The target was a bacterial transcriptional regulator of the MarR family, a group of DNA-binding proteins.

Target sequence: MDATKRQITKIAREVNKLTLHTMRESGIGTGEFDLIHLVRHEPGISQKEISCRLNMDKGAVARRVASLEQKGYLIRRGNPADGRSQLLYATDKADTLKNSKASVEAAFYEWLIEELPEQEKADFLQILELLYLRSKTESRNGFPHVTKRLKDEGGRAEHPGPETLSGGEED

Its site included a helical stretch bearing Lys10, Arg13, Lys17 and Arg24, with Glu14, Asn16 and Leu20 among them. The site continued past Thr30 and Gly31 to a loop of Asn55, Met56 and Asp57, followed by Lys58 and Arg64. The binder was a 78-residue miniprotein that met this surface with two helices.

Starting design: MTIEELEKQAKNINQQFGDQVAQLYEEFEDKLGLNKEKGLGPEADQAALQAYQSDLEEVYEDYLEDFQMLRAEFIRSQ

The two are predicted to dock like this:
């Protein structure tokens, strides 16, 4: 039984509901939101650059740029250095979308923990950082401990051979 | 909890579910577009479909859980 009851995952899902709520209130989809946020951060960016930066195919970029332009969130200007490309700029209307996904998430988590007694908040944040750093170390090393645990669990259910008796390494 | 509060929360739960499904579908379409652009074979499209189905199942379970919690809260308040 997972003692966390998947609650870290589930809380992150609640945060995503908030992000989607703000996007729906603004009348744009998530791909459009990512795109206009990038343009606001990097005025004059080209569609090709957007495709690379967001790992988004050219058709999707073109469709979303056209949609955002039609909605009044961005404009195009000719590129004097390359007549085949266009430079993209956010309009003043895009200021209604100024909150990044990160800033929306920060607002949610700040609200979520603000009612905790000060010592409990400090303890939670300290534990959270410890867990974060342990997770990063595990992933940088290729998940050696978690994958071994998964093989041990699968081996117990599936494989009664001598290798399962030699300390839990299944493969 | 009043009937008006129940109706408002049920509406919010439904809307949040719709938002999440739309996001997942958009991500699925984007993966298909990238696969086509990169010339990837049907195994990549099958993986994208499997990921979409798996994520949709989790969102649906969360949706049912939200309503179970809402129902319990309403009954408790009567």
């Amino acid at each position: 039984m997972d003692a966390t009851k998947r609650q870290i995952t589930k809380i992150a899902r609640e945060v995503n509901k908030l992000t989607l709520h703000t996007m729906r209130e603004s009348g744009i989809g998530t791909g459009e939101f990512d795109l206009i946020h990038l343009v606001r951060h990097e005025p004059g960016i080209s569609q090709k650059e957007i495709s690379c930066r967001l790992n988004m195919d050219k058709g999707a970029v073109a469709r979303r740029v056209a949609s955002l332009e039609q909605k009044g969130y961005l404009i195009r200007r000719g590129n004097p250095a390359d007549g085949r490309s266009q430079l993209l700029y956010a309009t003043d209307k895009a200021d209604t979308l100024k909150n990044s996904k990160a800033s929306v998430e920060a607002a949610f988590y700040e609200w979520l923990i603000e009612e905790l007694p000060e010592q409990e908040k400090a303890d939670f944040l300290q534990i959270l950082e410890l867990l974060y750093l342990r997770s990063k170390t595990e992933s940088r090393n290729g998940f050696p401990h978690v994958t071994k645990r998964l093989k041990d669990e699968g081996g117990r259910a599936e494989h009664p051979g001598p290798e399962t008796l030699s300390g839990g390494e299944e493969d | 909890m009043t009937i008006e509060e129940l109706e408002k929360q049920a509406k919010n739960i439904n809307q949040q579910f719709g938002d999440q499904v739309a996001q997942l579908y958009e991500e699925f379409e984007d993966k298909l577009g990238l696969n086509k652009e990169k010339g990837l074979g049907p195994e990549a499209d099958q993986a994208a479909l499997q990921a979409y189905q798996s994520d949709l199942e989790e969102v649906y379970e969360d949706y049912l859980e939200d309503f179970q919690m809402l129902r319990a809260e309403f009954i408790r308040s009567q």

All structures and binding outcomes were computed, and none was measured. Mutations were made in the binder, each time on the best design so far.

When the binder carried asparagine in place of Gln15 and glutamate in place of Gln20, Gly33 and Leu34, its predicted affinity fell sharply. Gln15 had rested against the target's Arg24, and Gln20 against its Lys17. No reliable complex emerged, but the glutamates at 33 and 34 may have been repelled by the target's neighboring Asp57.

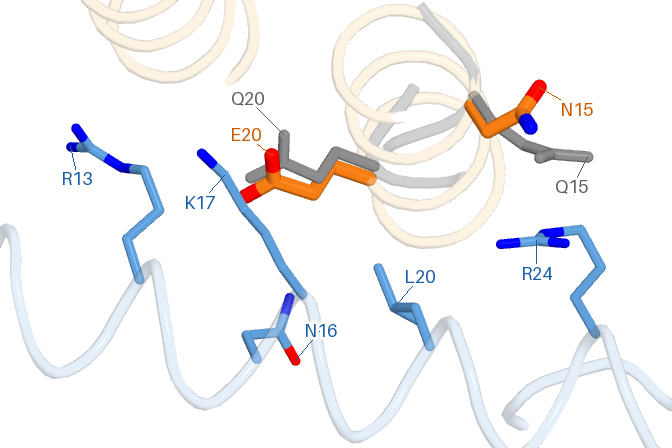
Glu20 and Asn15 (orange) and the old side chains (gray), overlaid on the earlier pose, with the target's Lys17, Leu20 and Arg24 (blue). In every panel, a dashed line is a polar contact in that particular model; the text follows the consensus of the predictions, so the two can differ.

The variant with isoleucine in place of Glu37, aspartate in place of Glu58, alanine in place of Asp62 and leucine in place of Glu65 was predicted to be a far worse binder. Glu37 had hydrogen-bonded to the backbone of the target's Lys58, and the other acids had formed salt bridges with its Arg6, Lys10, Arg13 and Lys17. Hydrocarbon side chains can do neither, which may explain why the variant found no dependable position.

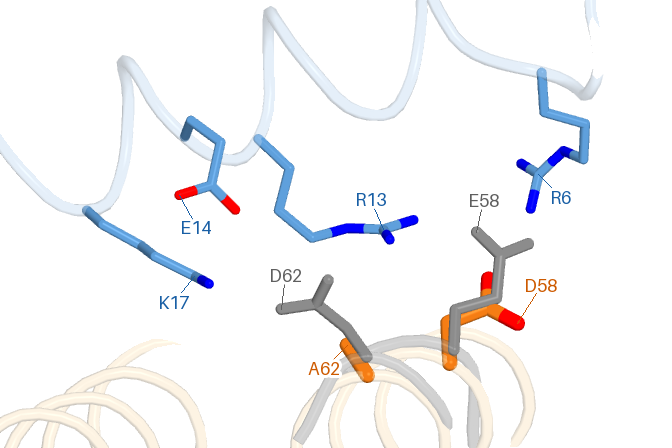
Ala62 and Asp58, overlaid on the earlier pose, with the target's Arg6, Arg13, Glu14 and Lys17.

Glutamate in place of Lys8, alanine in place of Glu43 and aspartate in place of Glu61 made little difference to modelled binding. None of these positions touched the target consistently, before or after. The binder's Glu26 lost its hydrogen bond to the target's Thr30, apparently at little cost. The starting design was retained.

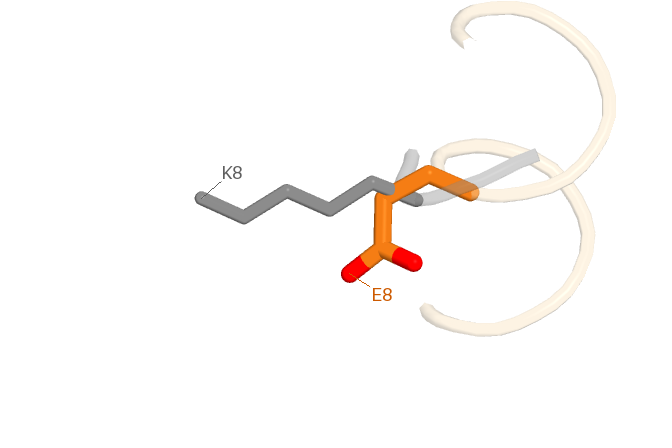
Glutamate in place of Lys8, with no target residue close enough to draw.

With glutamate in place of Asp19, asparagine in place of Glu37 and arginine in place of Asp62, the binder was expected to bind much less avidly. Its placement became uncertain. Asp62 had paired with the target's Arg13 and Lys17, which would probably repel an arginine. The other mutations changed the reach of side chains that had engaged the target's Arg24 and Lys58.

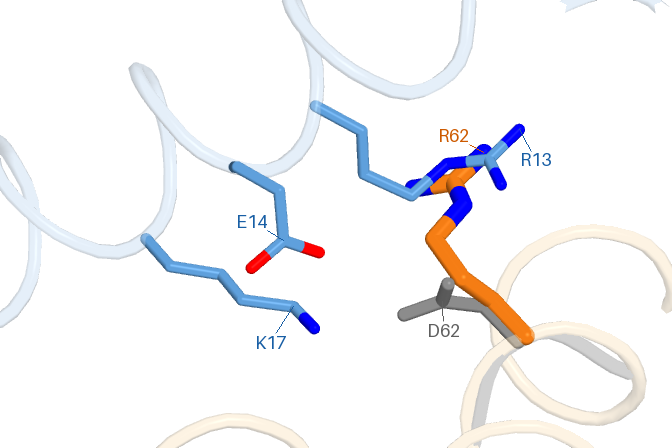
Arg62, overlaid on the earlier pose, with the target's Arg13, Glu14 and Lys17.

Next to the starting design, a variant with glutamate in place of Gln23, asparagine in place of Asp30, glutamine in place of Glu58 and aspartate in place of Glu65 bound far worse in the prediction. No trustworthy arrangement was found. Amides at 30 and 58 could not reproduce the salt bridges to the target's Arg64, Arg6 and Arg13, and Gln23's hydrogen bond to its Asn16 may also have suffered.

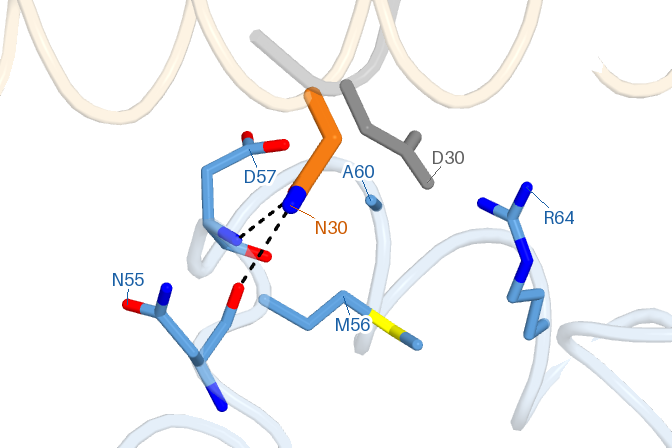
Asparagine in place of Asp30, with the target's Met56, Asp57 and Arg64.

With glutamate in place of Asp30, valine in place of Glu37 and aspartate in place of Glu58, computed affinity went down steeply. The complex could not be modelled with confidence. Valine's side chain could not hydrogen-bond to the target's Lys58 backbone. The other mutations preserved charge but altered length, which matters because a salt bridge also depends on distance.

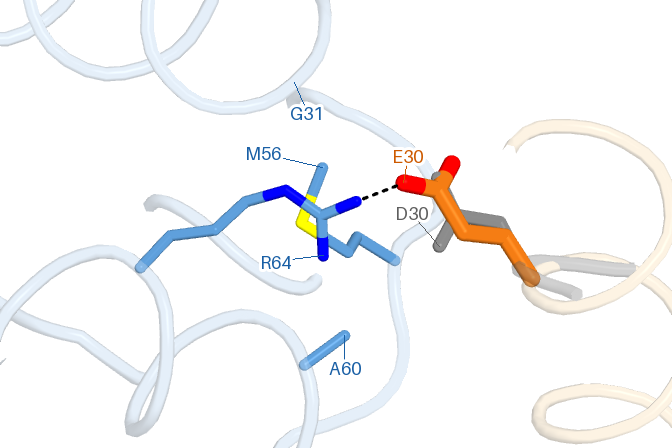
Glutamate in place of Asp30, with the target's Met56, Ala60 and Arg64.

When the binder carried glycine in place of Gln15, lysine in place of Glu26 and arginine in place of Glu65, its predicted affinity dropped greatly. Glu26 had paired with the target's Arg64, and Glu65 with its Lys10. Reversing these charges plausibly turned attraction into repulsion, although no credible complex was available to show it.

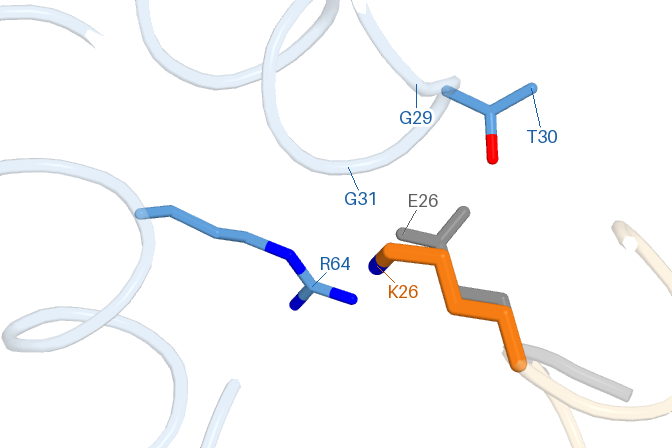
Lys26, overlaid on the earlier pose, with the target's Thr30, Gly31 and Arg64.

The variant with tyrosine in place of Gly33, glutamine in place of Leu34 and tryptophan in place of Asp62 was modelled as a much poorer binder. Its position on the target was unresolved. Gly33 had just grazed the target's Asp57, and Leu34 had lain along the same loop, so a new ring might have crowded this spot. Tryptophan also removed the charge that had paired with the target's Arg13 and Lys17.

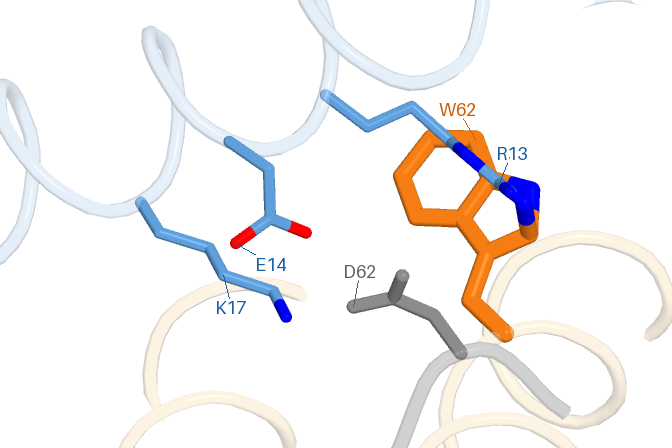
Tryptophan in place of Asp62, with the target's Arg13, Glu14 and Lys17.

Serine in place of both Asp19 and Asp30, with arginine in place of Lys38, made predicted binding far weaker. The aspartates had formed salt bridges with the target's Arg24 and Arg64, whereas Lys38 had only brushed its Asn55. Losing those charges seemed the likelier cause, but the variant gave no reliable structure to inspect.

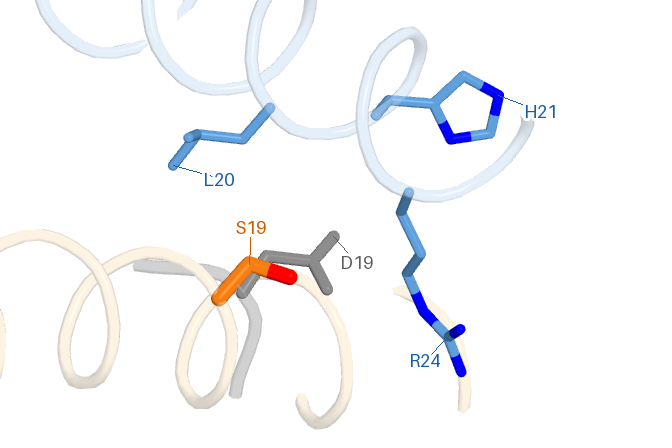
Serine in place of Asp19, with the target's Leu20, His21 and Arg24.

With glutamine in place of Glu37 and Glu57, and tyrosine in place of Phe67, the binder was expected to bind more avidly. Gln37 kept both the contact with the target's Asp57 and the hydrogen bond to its Lys58 backbone. Unlike the isoleucine, asparagine and valine tried there, glutamine shed the negative charge while keeping glutamate's length and a polar tip. This may have suited the acidic neighbor, though the other mutations, which had no lasting target contacts, could have contributed. The variant became the best design so far.

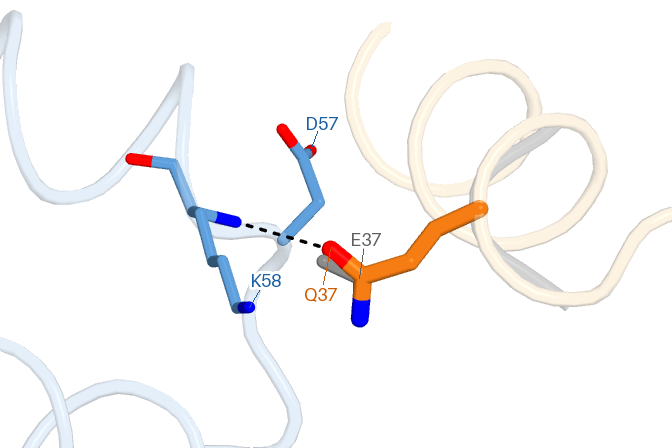
Glutamine in place of Glu37, with the target's Asp57 and Lys58.

Next to that design, a variant with glycine in place of Gln20, glutamine in place of Glu26, arginine in place of Gly33 and tyrosine in place of Leu34 was predicted to bind far worse. It could not be placed securely. Glycine had no side chain to lay against the target's Lys17 and Leu20, glutamine lacked the charge to pair with its Arg64, and the larger residues may have crowded its loop.

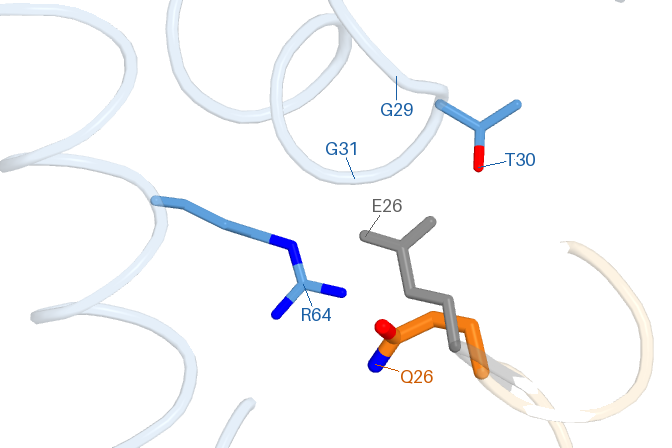
Glutamine in place of Glu26, with the target's Thr30, Gly31 and Arg64.

With phenylalanine in place of Leu6, glutamine in place of Lys8, glycine in place of Asp55 and tyrosine in place of Phe74, computed affinity went up. None of these residues, old or new, held a contact with the target, and the binder's Gln23 even lost one with the target's Thr30. The contacts did not explain the gain. All four mutations were carried forward.

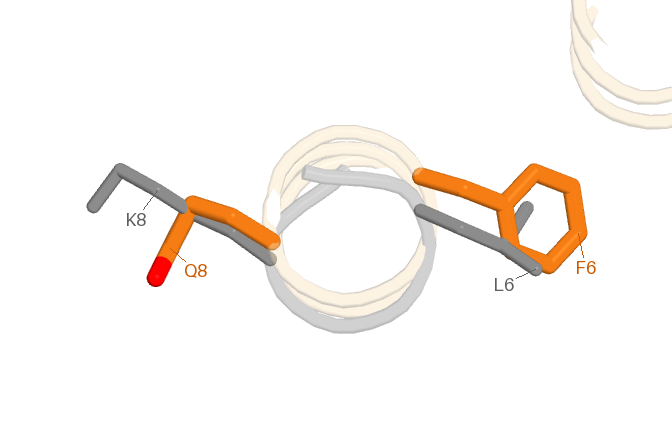
Phenylalanine in place of Leu6 and glutamine in place of Lys8, with no target residue close enough to draw.

When the binder carried tyrosine in place of Leu34, methionine in place of Glu58 and proline in place of Asp66, its predicted affinity fell steeply. No convincing complex formed. Leu34 had lain against the target's Asn55 and Asp57, and the acids had paired with its Arg13 and Lys17. Besides removing a charge, proline may have distorted the binder's second helix, since it cannot donate a backbone hydrogen bond.

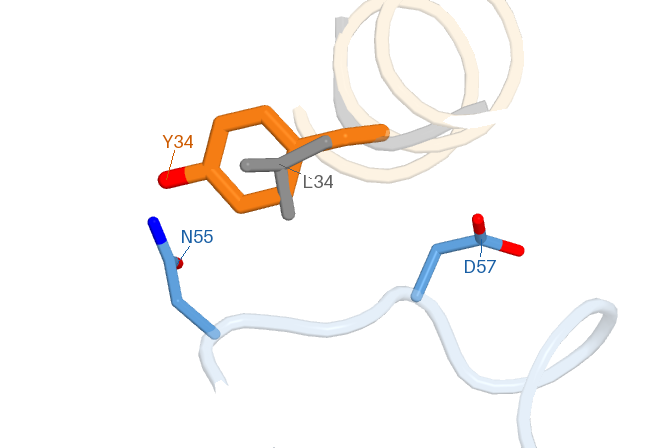
Tyr34, overlaid on the earlier pose, with the target's Asn55 and Asp57.

The variant with asparagine in place of Gln16, alanine in place of Gly18, lysine in place of Tyr25 and valine in place of Ala51 was predicted to be a better binder. The binder's Asn16 still rested against the target's Lys17, and its Gln20 regained contact with the target's Leu20. The other mutated positions made no persistent contacts. Alanine favors helices more than glycine does and may have steadied the binder, but no mutation was tested alone. This became the best design so far.

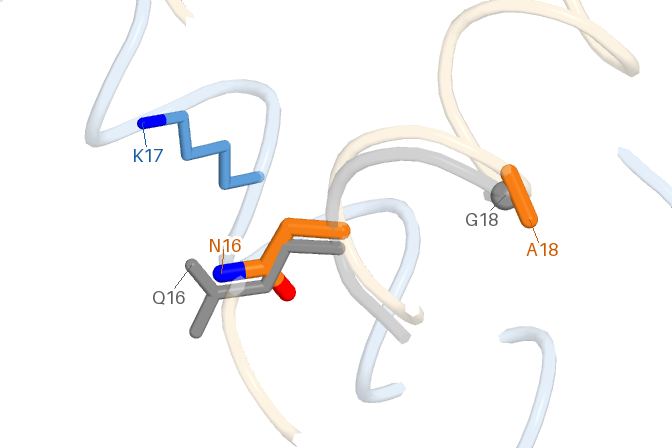
Asparagine in place of Gln16 and alanine in place of Gly18, with the target's Lys17.

Glutamate in place of Gln20, glycine in place of Asp30, leucine in place of Gln37 and aspartate in place of Glu65 made modelled binding much worse. The binder shifted on the target. Glu20 still touched the target's Lys17 but left its Leu20, while positions 30, 37 and 65 lost their links to its Arg64, Lys58 and Lys10. The binder's Asp19 also stopped resting against the target's Arg24. Asp65 had kept the charge, so its shorter reach or the shift may have broken that bridge.

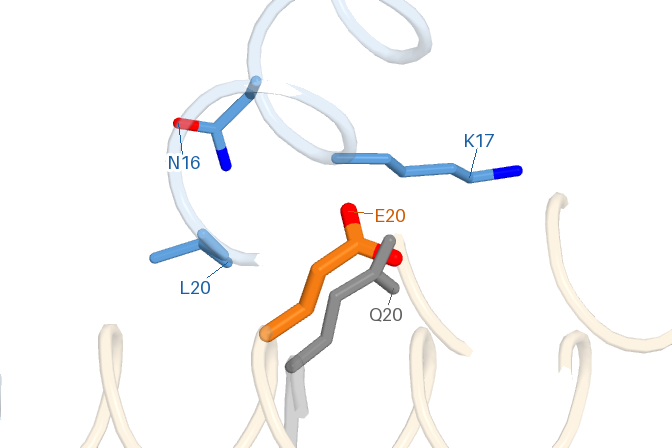
Glutamate in place of Gln20, with the target's Asn16, Lys17 and Leu20.

With alanine in place of Gln20, leucine in place of Lys25, tyrosine in place of Phe28 and histidine in place of Tyr67, the binder was expected to bind less avidly. Gln20 had lain against the target's Lys17 and Leu20, whereas alanine only grazed Leu20. The other positions had no regular target contacts, so this lost surface was a plausible, though unproven, cause.

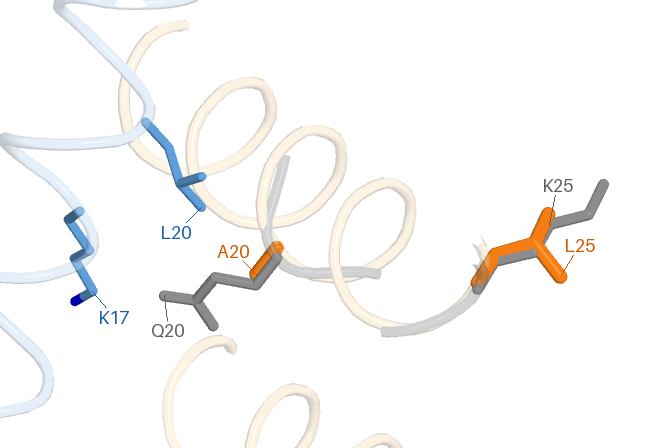
Alanine in place of Gln20 and leucine in place of Lys25, with the target's Lys17 and Leu20.

The best design overall carried Phe6, Gln8, Asn16, Ala18, Lys25, Gln37, Val51, Gly55, Gln57, Tyr67 and Tyr74. It was predicted to bind far better than the starting design, through a confidently modelled interface.

Final design: MTIEEFEQQAKNINQNFADQVAQLKEEFEDKLGLNKQKGLGPEADQAALQVYQSGLQEVYEDYLEDYQMLRAEYIRSQ

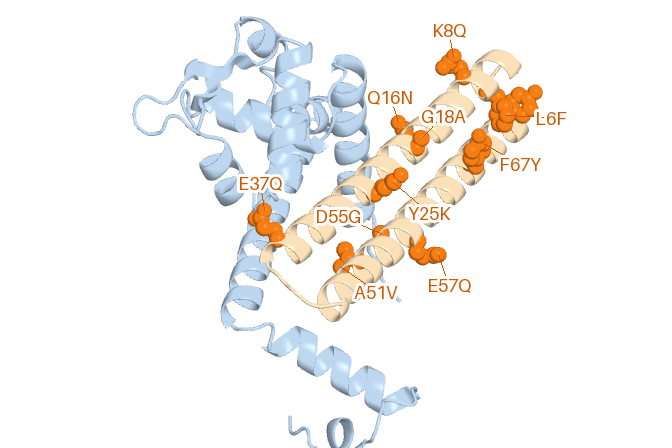
The final complex, with the target pale blue, the binder pale orange and side chains that differ from the start as orange spheres.

The predictions favored acidic binder residues facing the target's basic ones: Asp19 for Arg24, Glu26 and Asp30 for Arg64, Glu58 for Arg13, Asp62 and Asp66 for Lys17, and Glu65 for Lys10. They favored neutral amides at binder positions 15, 16, 20 and 23, along the target helix bearing Asn16, Lys17, Leu20 and Arg24. At the target's loop, they favored a small Gly33, an aliphatic Leu34, and a Gln37 able to reach the Lys58 backbone without bringing negative charge to Asp57.

Because mutations came in groups, these preferences remained inferences, and some gains had no clear source at the interface. The changes that the predictions disfavored were removing, reversing or resizing the bridging acids, trimming Gln20, placing bulk or charge at 33 and 34, putting a short or nonpolar side chain at 37, and introducing proline into the second helix.